# A nanobody against a bacterial tetratricopeptide repeat-like protein

The starting design was a 113-residue nanobody resting against the helices of its target, a bacterial tetratricopeptide repeat-like domain-containing protein. All structures and binding effects here were computed, not measured.

Target sequence: MLGAQAWTEQATGNRDEALKLMRAAADLEDSSEKHVAMENRLYPMRELLADMLMVQNQPKAALTEYEASMKNSPMRLRGFYGAAKAADAVGDTKKARDYFDKLTRLTRNAESDRPELQEARKRVASQ

Starting nanobody: QVQLQESGGGLVQAGGSLRLSCAASGNISSFDLMGWYRQAPGKEREFVAAIYDDGSAIYADSVKGRFTISRDNAKNTVYLQMNSLKPEDTAVYYCASIYSGYWGQGTQVTVSS

The two are predicted to dock like this:
């Protein structure tokens, strides 16, 4: 699995090779038959690429990949949270607020103490 | 400055179970994955399972349905419950913070036939 190879490279310090492999995995997944791939995915490879970019302190690139991930995997909590945090990191406070707002709306009726939901609710409330 | 320490390895008969633990010191990013890798003699280190801080888990195909990764954020500890063990599961098991690149020292798991 290309994603597992990318994780191995990242964990051993080969950060550029890890990004190359993870991007290849995301591109391959995006080119797959949409119906079959979307039904069986737990985690979109493009979202995982964005998370890797965040840890590597590349939030502008991460934001691009989070938003690209939403084309095939809309309405994911981790996608909205990642996009909001990436937008904050690049100083786009309006976009960050918009994504935090989407996160709170998606989870309005959810009973969760998850820190990212608490953060989103505080951010939306502090207008 | 994350340090990882595995424990729980040992010798077990095929079909048996073991639970590995990985205690972490230091802060792990919510964008990172904590995970388990394993390395058998003469083979490359391979991915086993990974988990986000919210409990969302990812598994290698070879262990799906037999292994369960879990996390106790209050103890900063990650677990790997290994059931229905097979001789091919014999390896040194390593804990890692996958995106940050920190590794533990490894714990030996030996499954006898």
């Amino acid at each position: 699995m290309l994603g597992a190879q990318a994780w191995t490279e990242q964990a051993t310090g080969n950060r550029d090779e890890a990004l190359k492999l993870m991007r290849a995995a995301a591109d391959l997944e995006d080119s797959s038959e949409k119906h079959v791939a979307m039904e069986n995915r737990l985690y979109p490879m493009r979202e995982l690429l964005a998370d890797m970019l965040m840890v590597q302190n590349q939030p502008k690139a991460a934001l691009t990949e989070y938003e690209a991930s939403m084309k095939n995997s809309p309405m994911r909590l981790r996608g909205f949270y990642g996009a909001a945090k990436a937008a904050d990191a690049v100083g786009d406070t309006k976009k960050a607020r918009d994504y935090f707002d989407k996160l709170t709306r998606l989870t309005r009726n959810a009973e969760s103490d998850r820190p990212e939901l608490q953060e989103a609710r505080k951010r939306v409330a502090s207008q | 400055q994350v340090q990882l320490q595995e424990s729980g390895g040992g010798l077990v008969q095929a079909g048996g179970s073991l639970r590995l633990s990985c205690a972490a010191s230091g802060n792990i990013s919510s964008f990172d994955l904590m995970g388990w890798y394993r390395q058998a003699p003469g083979k490359e280190r391979e991915f086993v399972a990974a988990i986000y801080d919210d409990g969302s888990a990812i598994y290698a195909d070879s262990v799906k349905g037999r292994f369960t990764i879990s996390r106790d954020n209050a103890k900063n500890t990650v677990y790997l419950q290994m059931n229905s063990l097979k001789p091919e599961d014999t390896a040194v098991y390593y804990c890692a913070s996958i995106y940050s690149g920190y590794w533990g020292q490894g714990t030996q798991v030996t499954v006898s036939s």

Numbering is sequential along each chain, with no antibody scheme. The binder's Leu33, Phe47, Ile58, Ile98 and Tyr99 surrounded target Trp7. Its Phe31 lay against target Asp51, Met54, Tyr81, Gly82 and Lys85, while its Tyr52 hydrogen-bonded to target Asp51 and its Asp54 paired with target Arg78 and Arg114. Framework residues Tyr37 and Trp103 hydrogen-bonded to the target's backbone.

Every swap was made in the binder, on the best design so far.

## Ser30→Tyr and Tyr99→Phe

With both swaps made, the binder was predicted to bind better. In CDR1, Ser30 had offered only a backbone hydrogen bond to target Arg78; Tyr30 bonded to that arginine and packed against it, Tyr81 and Glu116. In CDR3, Phe99 kept the ring's packing but gave up hydrogen bonds to target Trp7 and the Leu48 backbone. Neither swap could be credited alone, and both were carried forward.

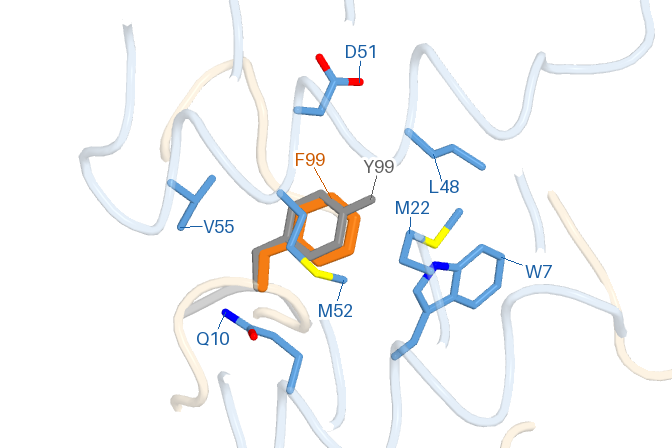
Tyr99→Phe near target Trp7, Gln10, Asp51, Met52 and Val55, with the old side chain gray, the new one orange and target residues blue. Only one of the repeated predictions is pictured each time, with dashes for its possible hydrogen bonds; the text counts only contacts that most of the models share.

## Phe31→Tyr

Grafting this swap onto the best design so far left its predicted grip about the same. The pose changed, however: Tyr31 left the patch around target Met54 and Gly82, packed against Leu77, Arg78, Tyr81 and Glu116, and hydrogen-bonded to Arg114. The new contacts may have offset those lost. Phe31 stayed.

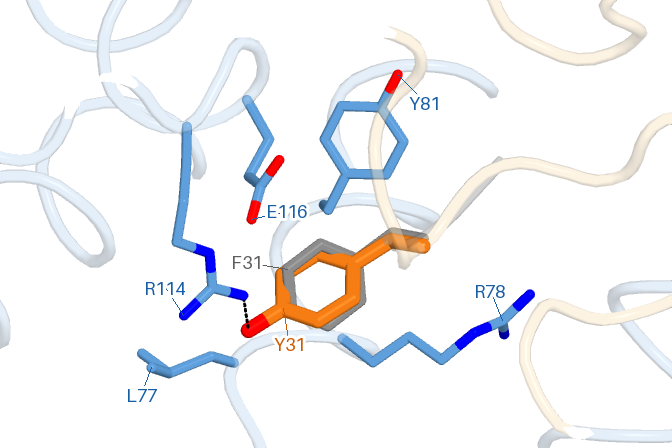
Phe31→Tyr near target Leu77, Arg78, Tyr81, Arg114 and Glu116, with the old binder laid onto the new pose.

## Ser56→Gly

Tighter binding was computed for this CDR2 swap. Ser56 by now had no steady contact, and Gly56 only grazed target Leu42 and Tyr43. Those contacts hardly explained the gain, though glycine may have eased the loop's backbone. Gly56 was kept.

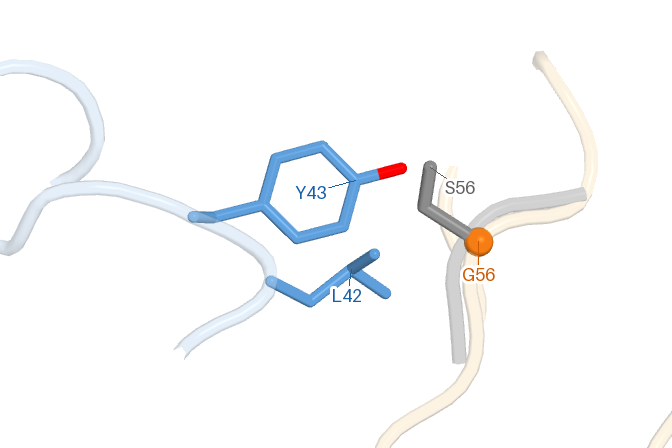
Ser56→Gly beside target Leu42 and Tyr43.

## Ile98→Leu

When this CDR3 swap was introduced, predicted binding was greatly weakened. Leucine still packed on target Trp7, but the binder's Phe47 lost its contact with that ring. Moving the side chain's branch point may have disturbed the fit around the tryptophan. Ile98 was retained.

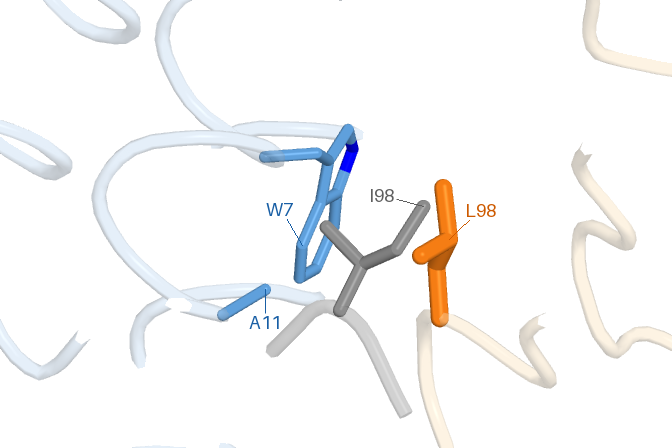
Ile98→Leu beside target Trp7 and Ala11.

## Gly101→Ile

With this CDR3 swap, the binder was expected to bind worse. Glycine had brushed target Gln10 and Ala11; isoleucine packed on both and on Arg15, and the binder's Tyr37 gained a backbone partner in target Trp7. The added contacts did not explain the loss, which might reflect loop strain. Gly101 remained.

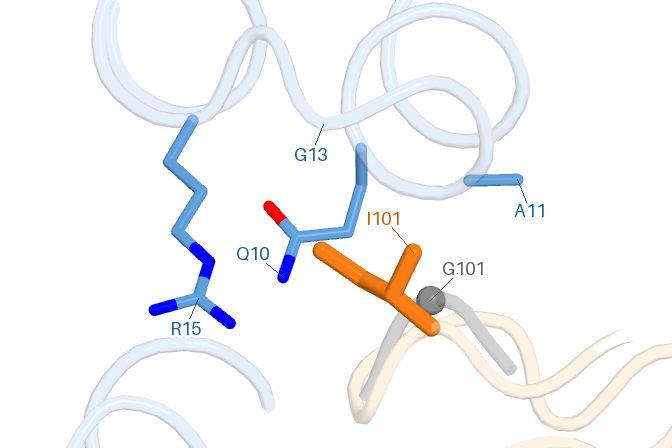
Gly101→Ile near target Gln10, Ala11 and Arg15.

## Phe31→Leu and Ser100→Pro

Adding this pair greatly loosened the modelled grip, and no reliable pose emerged. Leucine removed the ring lying on target Tyr81 and Gly82, while proline would constrain CDR3 where serine had skimmed target Val55. Either could have been responsible, and neither was kept.

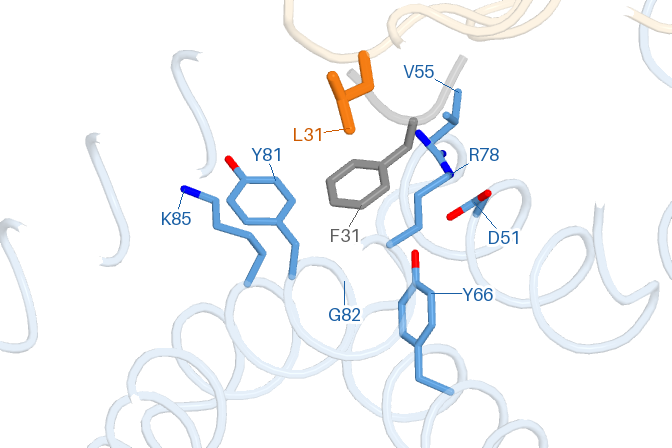
Phe31→Leu near target Asp51, Tyr81, Gly82 and Lys85, with the variant laid onto the earlier pose.

## Ala57→Gln and Ser100→Leu

Much weaker binding was computed for this pair. Gln57 in CDR2, like alanine, only grazed target Leu42. Leu100 packed on target Val55, but the binder's Phe31 lost target Tyr81. Extra bulk may have nudged CDR1, though the swaps were not separated. Both were dropped.

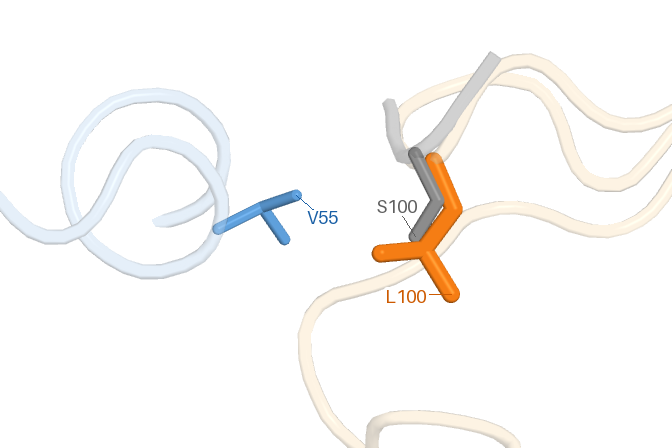
Ser100→Leu beside target Val55.

## Ile98→Phe

When phenylalanine was introduced here, predicted binding fell sharply and the model found no dependable pose. Together with the leucine result, this suggested that the space beside target Trp7 suited isoleucine's particular shape, with hydrophobicity alone not enough. Ile98 stayed.

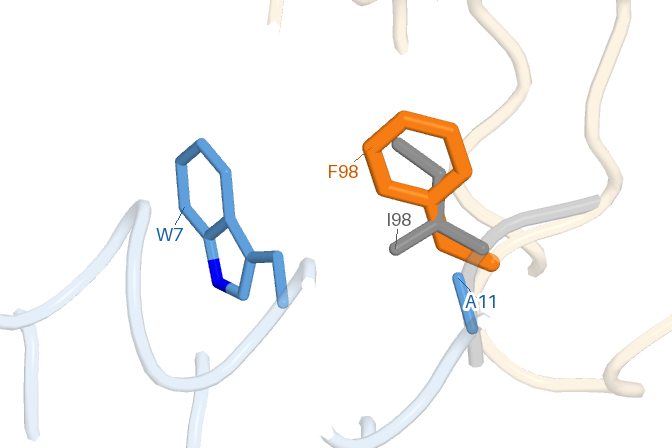
Ile98→Phe beside target Trp7 and Ala11, with the variant laid onto the earlier pose.

## Tyr30→Arg and Phe31→Gln

With these swaps, the binder was predicted to bind far worse. The pose shifted: Arg30 lost target Arg78 and Tyr81 and scarcely reached Glu116, while Gln31 kept only Tyr81. Flexible polar chains probably replaced the two rings poorly, although their separate effects were unknown. Both rings were retained.

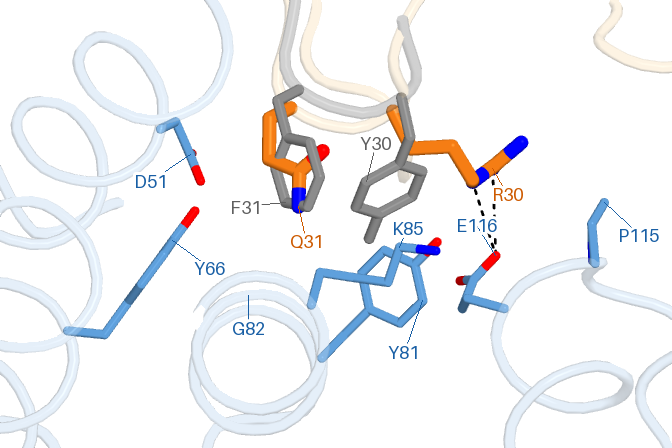
Tyr30→Arg and Phe31→Gln near target Asp51, Tyr81, Lys85 and Glu116.

## Ile58→Leu

Grafting in this CDR2 swap loosened the predicted grip. Isoleucine had packed on target Trp7, whereas leucine met target Met52 in a different pose. Its altered branching may have supported the original arrangement less well. The swap was discarded.

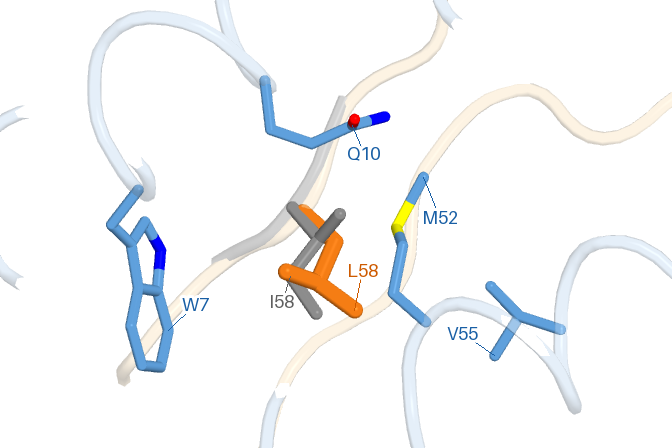
Ile58→Leu near target Trp7 and Met52, with the old binder laid onto the new pose.

## Phe99→Trp

Weaker binding was computed for this swap. Tryptophan kept phenylalanine's packing on target Trp7, Asp51, Met52 and Val55 and also reached Met22 and Leu48. The contacts alone did not account for the loss; the double ring may have crowded the site. Phe99 stayed.

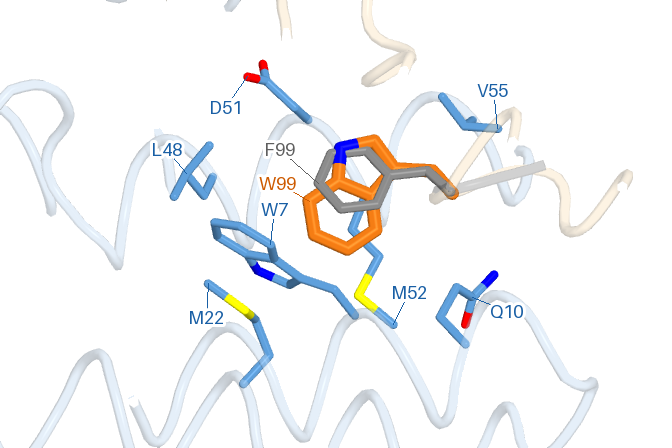
Phe99→Trp among target Trp7, Met22, Leu48, Asp51, Met52 and Val55.

## Ser29→Met

When this CDR1 swap was introduced, modelled binding was much weakened, with no trustworthy pose. Serine had only brushed target Val55, so lost contact explained little. A long hydrophobic chain may have upset the loop. Ser29 remained.

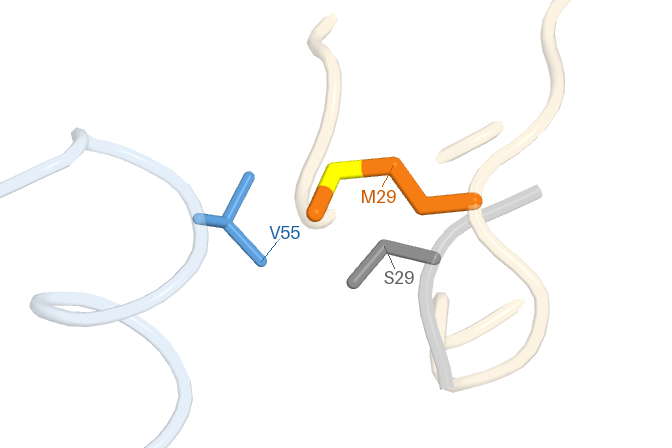
Ser29→Met near target Val55, with the variant laid onto the earlier pose.

## Asp32→Trp and Ile58→Val

With both swaps, the binder was expected to bind far worse, and its placement became uncertain. One added bulk in CDR1 where aspartate had skimmed target Val55; the other shortened a chain touching target Trp7. This variant could not separate them, and both were dropped.

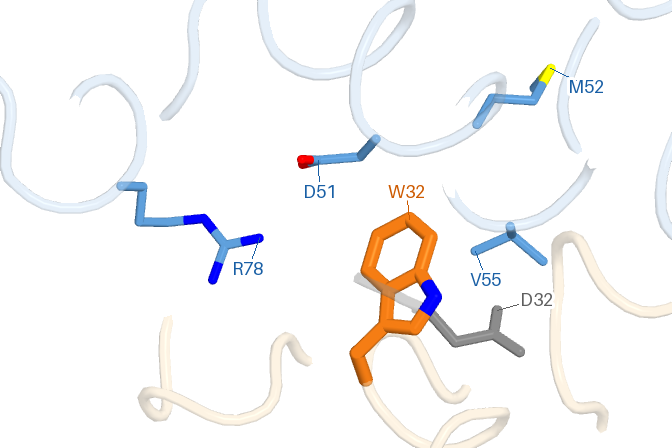
Asp32→Trp near target Asp51, Met52, Val55 and Arg78, with the variant laid onto the earlier pose.

## Asp53→Asn

Grafting in this CDR2 swap left the predicted grip essentially unchanged. Asp53 had formed a salt bridge with target Arg114 but sat near the like-charged Glu116. Asparagine lost both interactions, while the binder's Asp54 took up Arg114 and its Tyr30 bonded to Glu116. These effects plausibly cancelled, and Asp53 was retained.

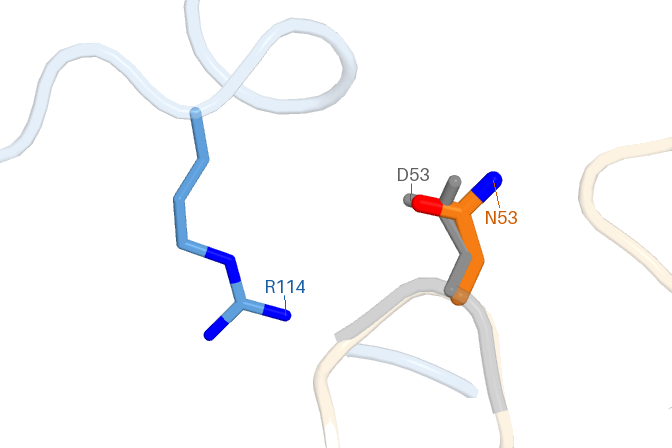
Asp53→Asn near target Arg114.

## Ile58→Val

Much weaker binding was computed for this swap alone. Valine still touched target Trp7, so the contacts gave no clear cause, but being one carbon shorter it may have filled the space poorly. It could therefore have sufficed for the loss seen alongside Asp32→Trp. Valine was not kept.

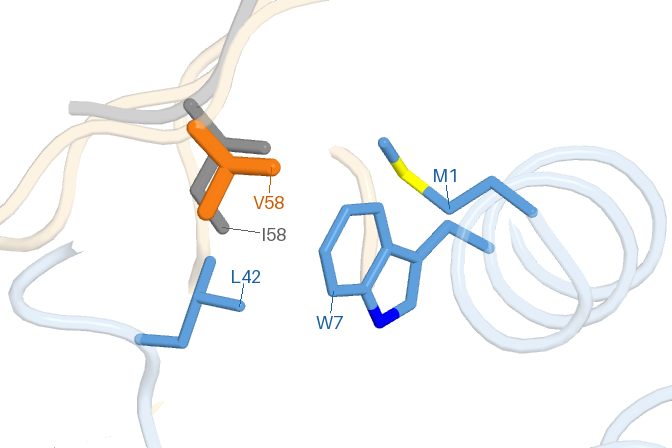
Ile58→Val near target Met1, Trp7 and Leu42.

## Asp32→Ile

When this swap was introduced, predicted binding dropped steeply and no convincing pose was found. Aspartate's touch on target Val55 had been light, so it may have mattered more for loop shape or for its charge. Asp32 stayed.

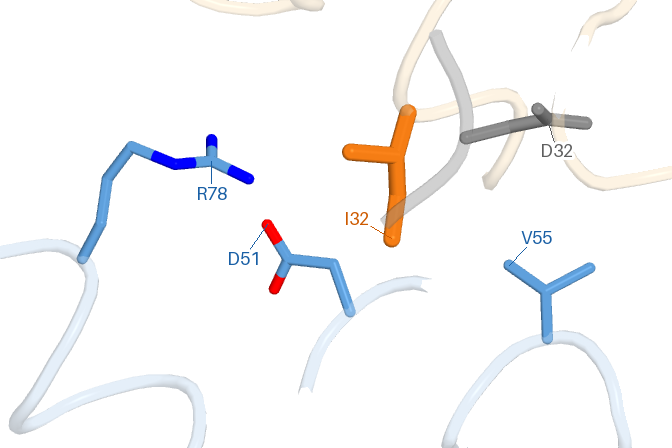
Asp32→Ile near target Asp51, Val55 and Arg78, with the variant laid onto the earlier pose.

## Ile58→Phe

With this swap, the binder was predicted to bind better. Isoleucine had packed only on target Trp7, whereas phenylalanine also reached Tyr43 and Leu48. The broad ring probably filled a hydrophobic space that the smaller aliphatic chains could not span. Phe58 was kept.

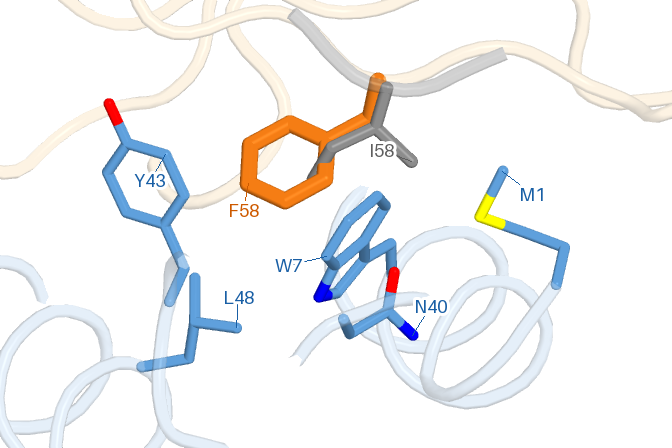
Ile58→Phe among target Trp7, Tyr43 and Leu48.

## The final design

The best design overall carried Ser30→Tyr, Ser56→Gly, Ile58→Phe and Tyr99→Phe. It was predicted to bind far better than the start, with a confidently modelled interface.

Final nanobody: QVQLQESGGGLVQAGGSLRLSCAASGNISYFDLMGWYRQAPGKEREFVAAIYDDGGAFYADSVKGRFTISRDNAKNTVYLQMNSLKPEDTAVYYCASIFSGYWGQGTQVTVSS

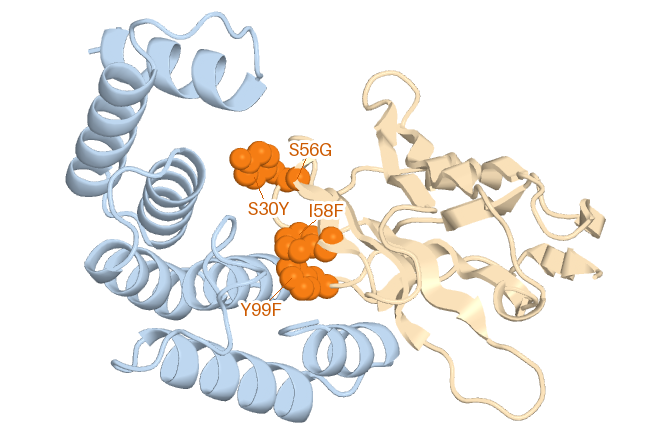
The whole final complex, with the target pale blue, the binder pale orange and side chains that differ from the start as orange spheres.

## What this target wants

The predictions favored a close hydrophobic fit around target Trp7: phenylalanine at binder position 58, isoleucine at 98 and a single aromatic ring at 99, supported by Leu33 and Phe47. They also favored aromatics at binder positions 30 and 31, covering the surface around target Arg78 and Tyr81, and glycine at 56 and 101. The binder's Tyr37, Tyr52, Asp54 and Trp103 supplied polar anchors but were never varied, while position 53 tolerated losing its charge.

The predictions argued against leucine or valine at binder position 58, leucine or phenylalanine at 98, tryptophan at 99, and larger hydrophobic chains at 29, 32 and 101. Changes at 57 and 100 fared badly too, though only in pairs. Extra contacts alone were no guarantee of tighter predicted binding.